The target is a STAS domain-containing protein from Acidobacteriota: MILQFTKRQIEPGMTSLEIRGSIHCGPECARLERQVEELIGISETRVILDMAGVTHMDSAAIGSLVRCLVKLKKAGGGLRMACAQPMVDYCLKITKLDKMLPNYGSVGEAAMGFSAAGTAQA

The starting nanobody, numbered sequentially along its chain, is: QVQLQESGGGLVQAGGSLRLSCAASGITFSHFILAWYRQTPGKQRERIAIIFDGDLSLYVDSVKGRFTISRDDAKNTMYLQMNSLIPEDTAVYYCNLLSARGGKEKNFWGRGTQVTVSS

Computed backbone of the complex, before any changes:
Amino acid sequence: MILQFTKRQIEPGMTSLEIRGSIHCGPECARLERQVEELIGISETRVILDMAGVTHMDSAAIGSLVRCLVKLKKAGGGLRMACAQPMVDYCLKITKLDKMLPNYGSVGEAAMGFSAAGTAQA
Amino acid sequence: QVQLQESGGGLVQAGGSLRLSCAASGITFSHFILAWYRQTPGKQRERIAIIFDGDLSLYVDSVKGRFTISRDDAKNTMYLQMNSLIPEDTAVYYCNLLSARGGKEKNFWGRGTQVTVSS
């Protein structure tokens, strides 16, 4: 499956990035990181990765998620995930990153409290 | 057959430095997440440093600013530079290589190297 991204603004400063396909290291990771950099460039610094359509993701992609999180935090925002499959959750748990990159049951849940609790703007 | 060889441990006085190495054979580091763990008797292993491909690394607060993890994928070797050592750093240190690809987990551990920091 060819990797596809769809951006949808939830509110000013908050965007969901829908991901469909498989994420392996190399070109897919670079494309994901570029999507996040583009959002930072337009001041959309609270980003929700909608992972419902991710059919496969290997541990190499975890590094790209962490790079995105670090960049978003430096920009005053943050990164959350929604609907990530068990393999992604497992990789985050064994690397002790699961609390830094929480996985929500829906984009709506991931958006709740993001404007108040998940940003460095206080 | 994958083998991890840790080296560089030993006895050092407080304030001193050590450099740990972990060399891999039978596998390449490419696409692996690399980490250093440590363990004291009676406690669970603690991941103290982790490094992804490229230069991204993360540390627990107790070692941040004192320890530096690095990787040399061309040499299949990972390092932990340990500065300003304190007695609380005394532990067995383990290298760890982790990959989860194609529904298969590959999780390799070294045998550990003792680090002892005397006051």

All structures and effects on binding here are a model's predictions, plausible estimates rather than measurements.

What does the swap Ile33Asn do in the binder's CDR1? Computed binding goes down sharply. Ile33 rests against the target's Ser59, whereas with asparagine the model cannot place the binder reliably. A polar amide is probably a poor substitute for nonpolar packing here, and the starting design remains the template for the next step.

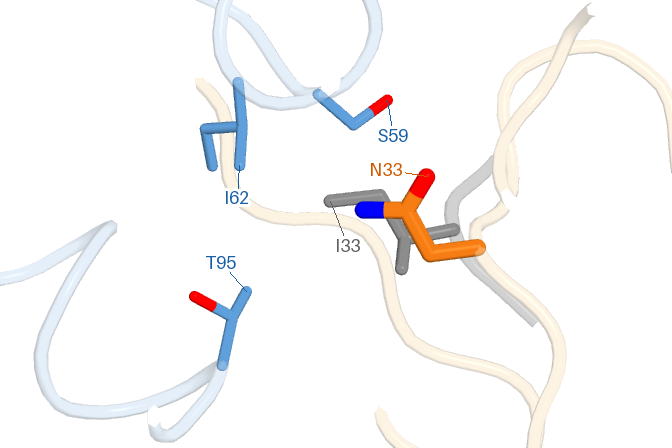
Ile33Asn near the target's Ser59, Ile62 and Thr95, with the old side chain gray, the new one orange and target residues blue. Each close-up shows one of several predicted models, with close polar atoms joined by dashes; a bond that most other predictions lack is treated as absent in the text.

How does Ala100Val fare in CDR3? It is computed to be favorable and becomes the template. Valine keeps alanine's backbone hydrogen bonds to the target's Ser59 and adds packing against Cys91 and Ile94, so its extra methyl groups likely fill a small hydrophobic space. The binder's Glu105 also shifts its packing from the target's Tyr90 to Ile94.

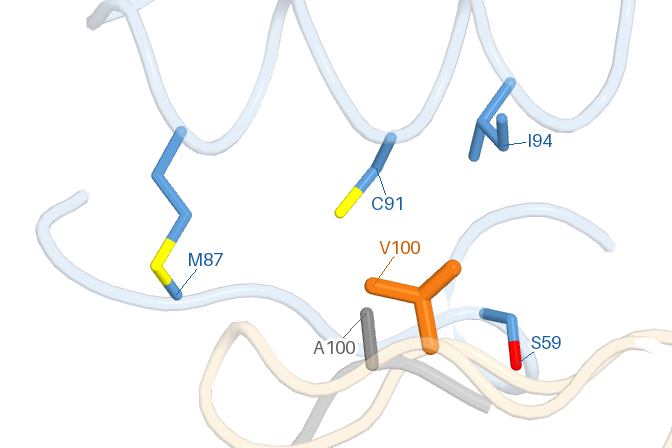
Ala100Val with the target's Ser59, Met87, Cys91 and Ile94.

What follows from Leu56Gly in CDR2? The swap is computed to be strongly unfavorable and is dropped. Leucine lies against Val66 and Arg67 on a target helix, while glycine makes no lasting contact. Losing that nonpolar cover is the likely cost, perhaps along with a floppier loop.

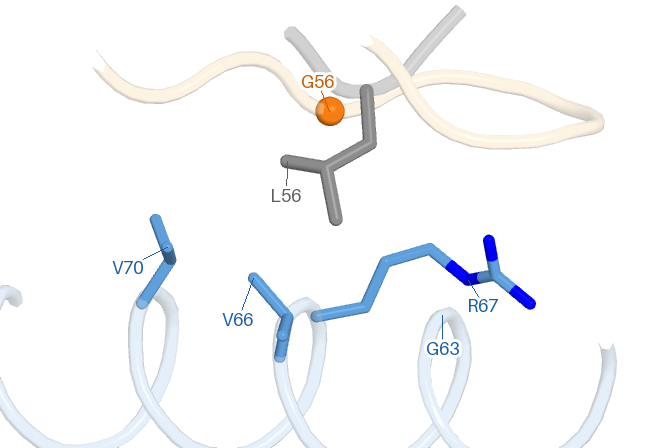
Leu56Gly with the target's Gly63, Val66, Arg67 and Val70.

What if Arg101Asp reverses a charge in CDR3? Computed binding goes up, and the swap joins the template. Arginine packs against the target's Asp58; aspartate does too, despite their like charges, and adds a hydrogen bond to the target's His56. The binder's Val100 now also touches Asp58, and its Gly102 forms a backbone-to-backbone hydrogen bond with the target's Met57. A closer fit between the loops seems to outweigh the repulsion.

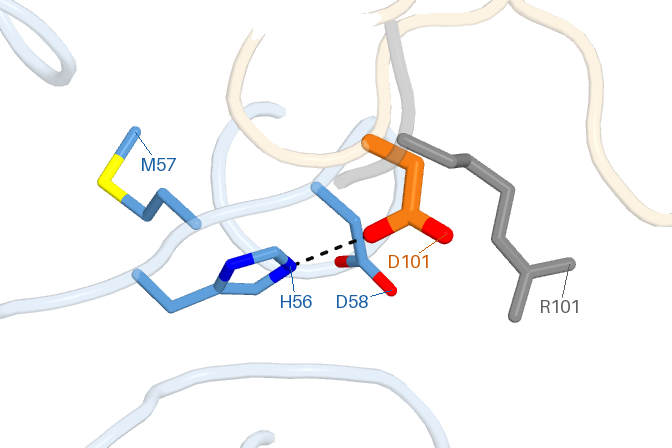
Arg101Asp with the target's His56, Met57 and Asp58.

Does Leu98Tyr, also in CDR3, make a difference? Computed binding holds about level, so leucine stays. Leucine touches the target's Thr95, and tyrosine extends to Cys91 and Ile94 as well. The binder's Ile33 and Tyr37 gain contacts, but its Val100 loses packing on the target's Ser59 and Ile94, and its Glu105 leaves Ile94. Gains and losses may simply cancel.

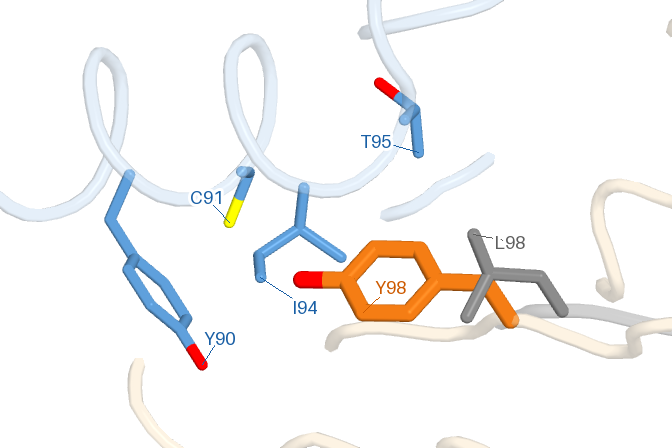
Leu98Tyr with the target's Tyr90, Cys91, Ile94 and Thr95.

Where does Phe52Val in CDR2 lead? Computed binding goes down, and the template is unchanged. Phenylalanine covers the target's Gly63, Val66 and Leu97, whereas valine misses Leu97. It probably fills this nonpolar patch less well than the ring, and a new salt bridge from the binder's Asp53 to the target's Arg67 does not compensate.

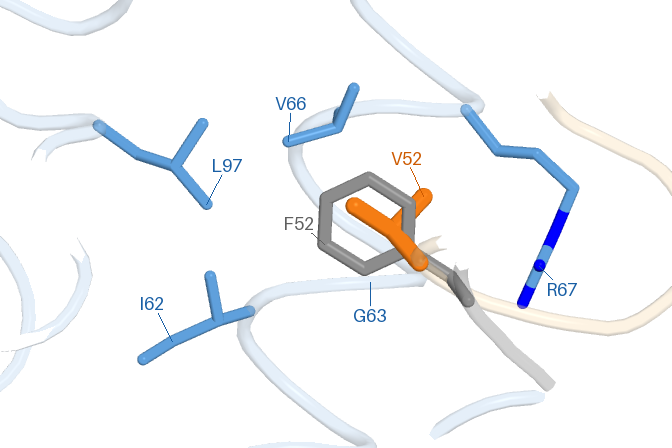
Phe52Val with the target's Ile62, Gly63, Val66, Arg67 and Leu97.

What comes of Gly103Ala in CDR3? The step is computed to be neutral and is not kept. Both residues only graze the target's Met87, so a methyl group is apparently too short to matter.

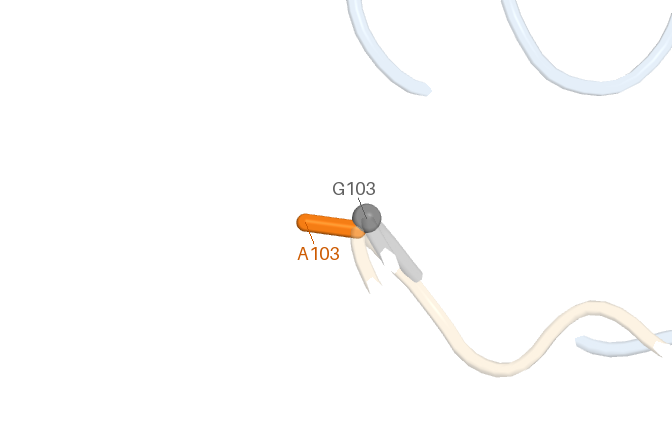
Gly103Ala, with no target residue close enough to be drawn.

How does the template respond to Phe52Ile in CDR2? This swap is computed to be unfavorable, and phenylalanine stays. Isoleucine touches the same target residues, Gly63, Val66 and Leu97, while the binder's Asp53 gains a salt bridge to Arg67 and its Arg47 packs against Lys96. These contacts do not explain the decline. Possibly a flat ring sits better than a branched chain over the opening that glycine leaves on the helix.

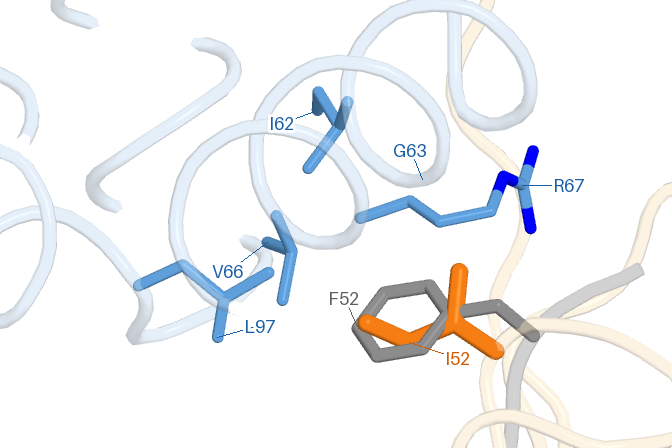
Phe52Ile with the target's Ile62, Gly63, Val66, Arg67 and Leu97.

What about Leu58Lys in CDR2? Computed binding goes down steeply, and the swap is discarded. Lysine packs against the target's Met100 just as leucine does, so the contacts leave the drop unexplained. One possibility is the cost of holding a charge beside a nonpolar surface.

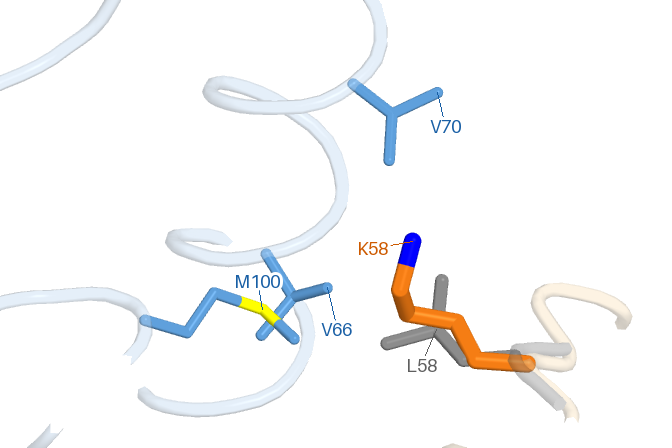
Leu58Lys with the target's Val66, Val70 and Met100.

What is the effect of Gly103Tyr in CDR3? It is computed to be favorable and is carried forward. Where glycine only brushes the target's Met87, tyrosine packs against Met87 and Tyr90 and hydrogen-bonds to the Met87 backbone. The ring appears long and broad enough to engage helix surface that alanine could not.

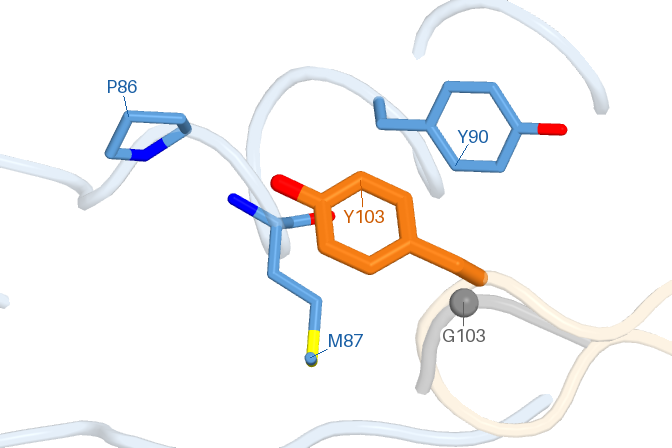
Gly103Tyr with the target's Pro86, Met87 and Tyr90.

And Tyr103Trp, at the same position? Computed binding is essentially unchanged, so the template keeps tyrosine. Tryptophan retains the packing on the target's Met87 and Tyr90 and adds Pro86, but gives up the hydrogen bond, while the binder's Ile33 loses touch with the target's Thr95. Aromatic packing, which both residues supply, probably matters more than that particular bond.

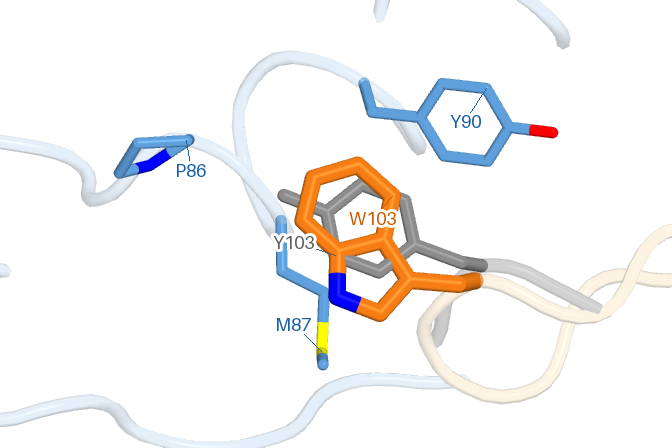
Tyr103Trp with the target's Pro86, Met87 and Tyr90.

How does Ser99Lys play out in CDR3? The computed effect is negligible, and serine remains. Either side chain has only glancing contact with the target's Ser59, which suggests that the added length and charge stay clear of the interface.

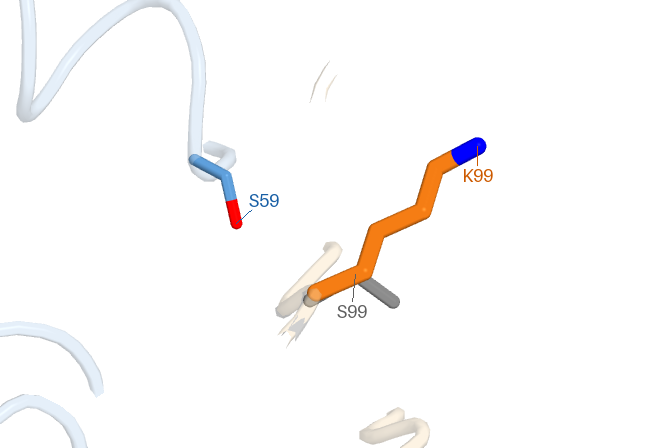
Ser99Lys with the target's Ser59.

What happens with Val100Tyr in CDR3? The swap is computed to be highly unfavorable, so valine stays. Tyrosine preserves the hydrogen bonds to the target's Ser59 and the packing on Cys91 and Ile94, but trades packing on Asp58, Ser59 and Thr95 for Met87 and Tyr90. The binder's Asp101 loses the target's His56 and Asp58, and fresh contacts from its Leu98 and Tyr103 do not offset this. The ring is probably too bulky and displaces the loop.

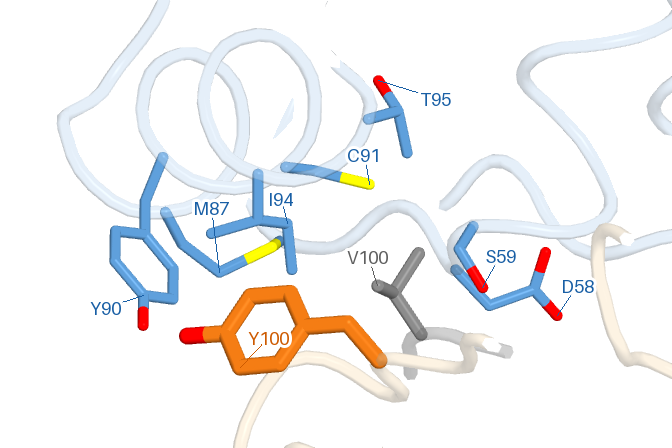
Val100Tyr with the target's Asp58, Ser59, Met87, Tyr90, Cys91, Ile94 and Thr95.

Does Ser99Ala in CDR3 change anything? Computed binding stays about where it is, as does the template. Like serine, alanine merely skims the target's Ser59. Together with the lysine result, this suggests the side chain here contributes little.

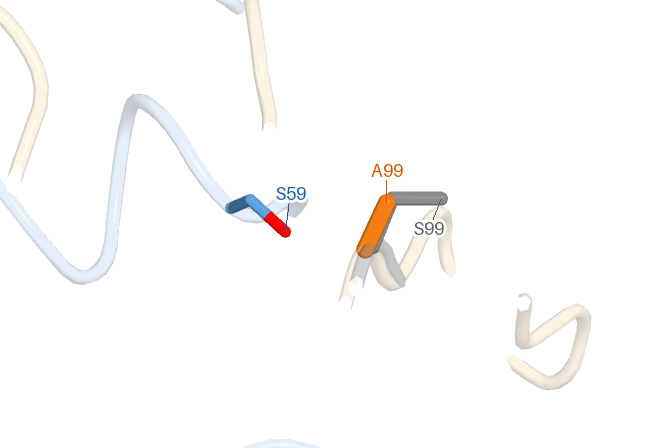
Ser99Ala with the target's Ser59.

What does Phe52Lys bring to CDR2? Computed binding goes down by a wide margin, and the swap is left out. Phenylalanine lies across the target's Gly63, Val66 and Leu97, but with lysine no trustworthy binding arrangement emerges. This patch likely offers nothing to repay the burial of a charge.

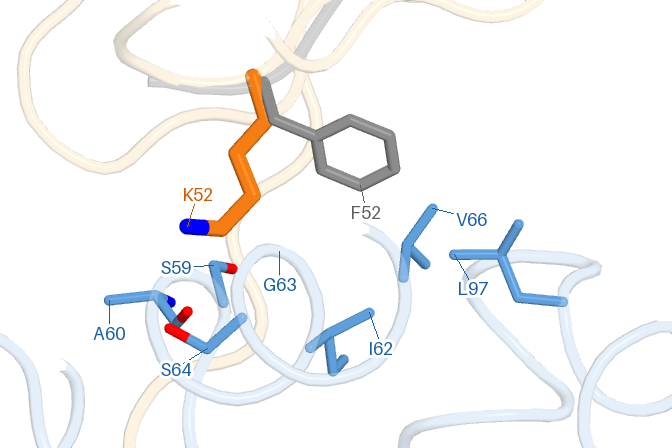
Phe52Lys, laid onto the earlier design's pose, with the target's Ser59, Ala60, Ile62, Gly63, Ser64, Val66 and Leu97.

How does Phe52Gln compare with the template? It is computed to be very unfavorable and is not adopted. Glutamine gives up the ring's packing on the target's Gly63, Val66 and Leu97 and instead hydrogen-bonds to the Ser59 backbone, while the binder's His31 also gains a hydrogen bond with Ser59. Polar contacts seem unable to replace the hydrophobic ones here.

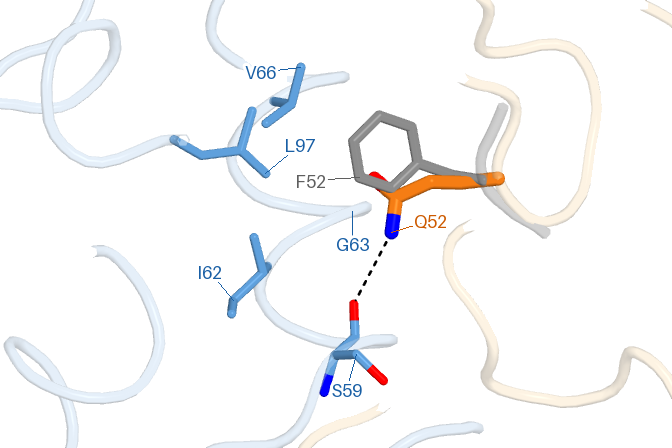
Phe52Gln with the target's Ser59, Ile62, Gly63, Val66 and Leu97.

The best design overall carries Ala100Val, Arg101Asp and Gly103Tyr. Its interface is confidently modelled, and its computed binding is far above that of the start: QVQLQESGGGLVQAGGSLRLSCAASGITFSHFILAWYRQTPGKQRERIAIIFDGDLSLYVDSVKGRFTISRDDAKNTMYLQMNSLIPEDTAVYYCNLLSVDGYKEKNFWGRGTQVTVSS

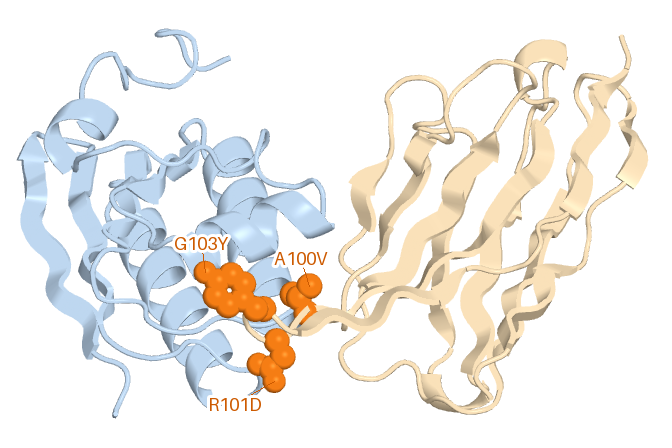
The whole final complex, with the target pale blue, the binder pale orange and the side chains that differ from the start as orange spheres.

What, then, does this target want from a binder? The predictions favor nonpolar cover for its surface around Gly63, Val66, Leu97 and Met100, supplied by the binder's Phe52, Leu56 and Leu58, with Ile33 against the target's Ser59 and Thr95. Aliphatic replacements for Phe52 lower computed binding, and polar or charged residues at 33, 52 or 58, or glycine at 56, lower it much more.

In CDR3, the predictions favor a compact hydrophobic residue at 100, with valine ahead of both alanine and the bulky tyrosine, while its backbone bonds to the target's Ser59. They prefer aspartate to arginine at 101, within reach of the target's His56, and an aromatic ring at 103 against the target's Met87 and Tyr90. Binder position 99 tolerates both swaps tried, and enlarging 98 to tyrosine brings no predicted gain.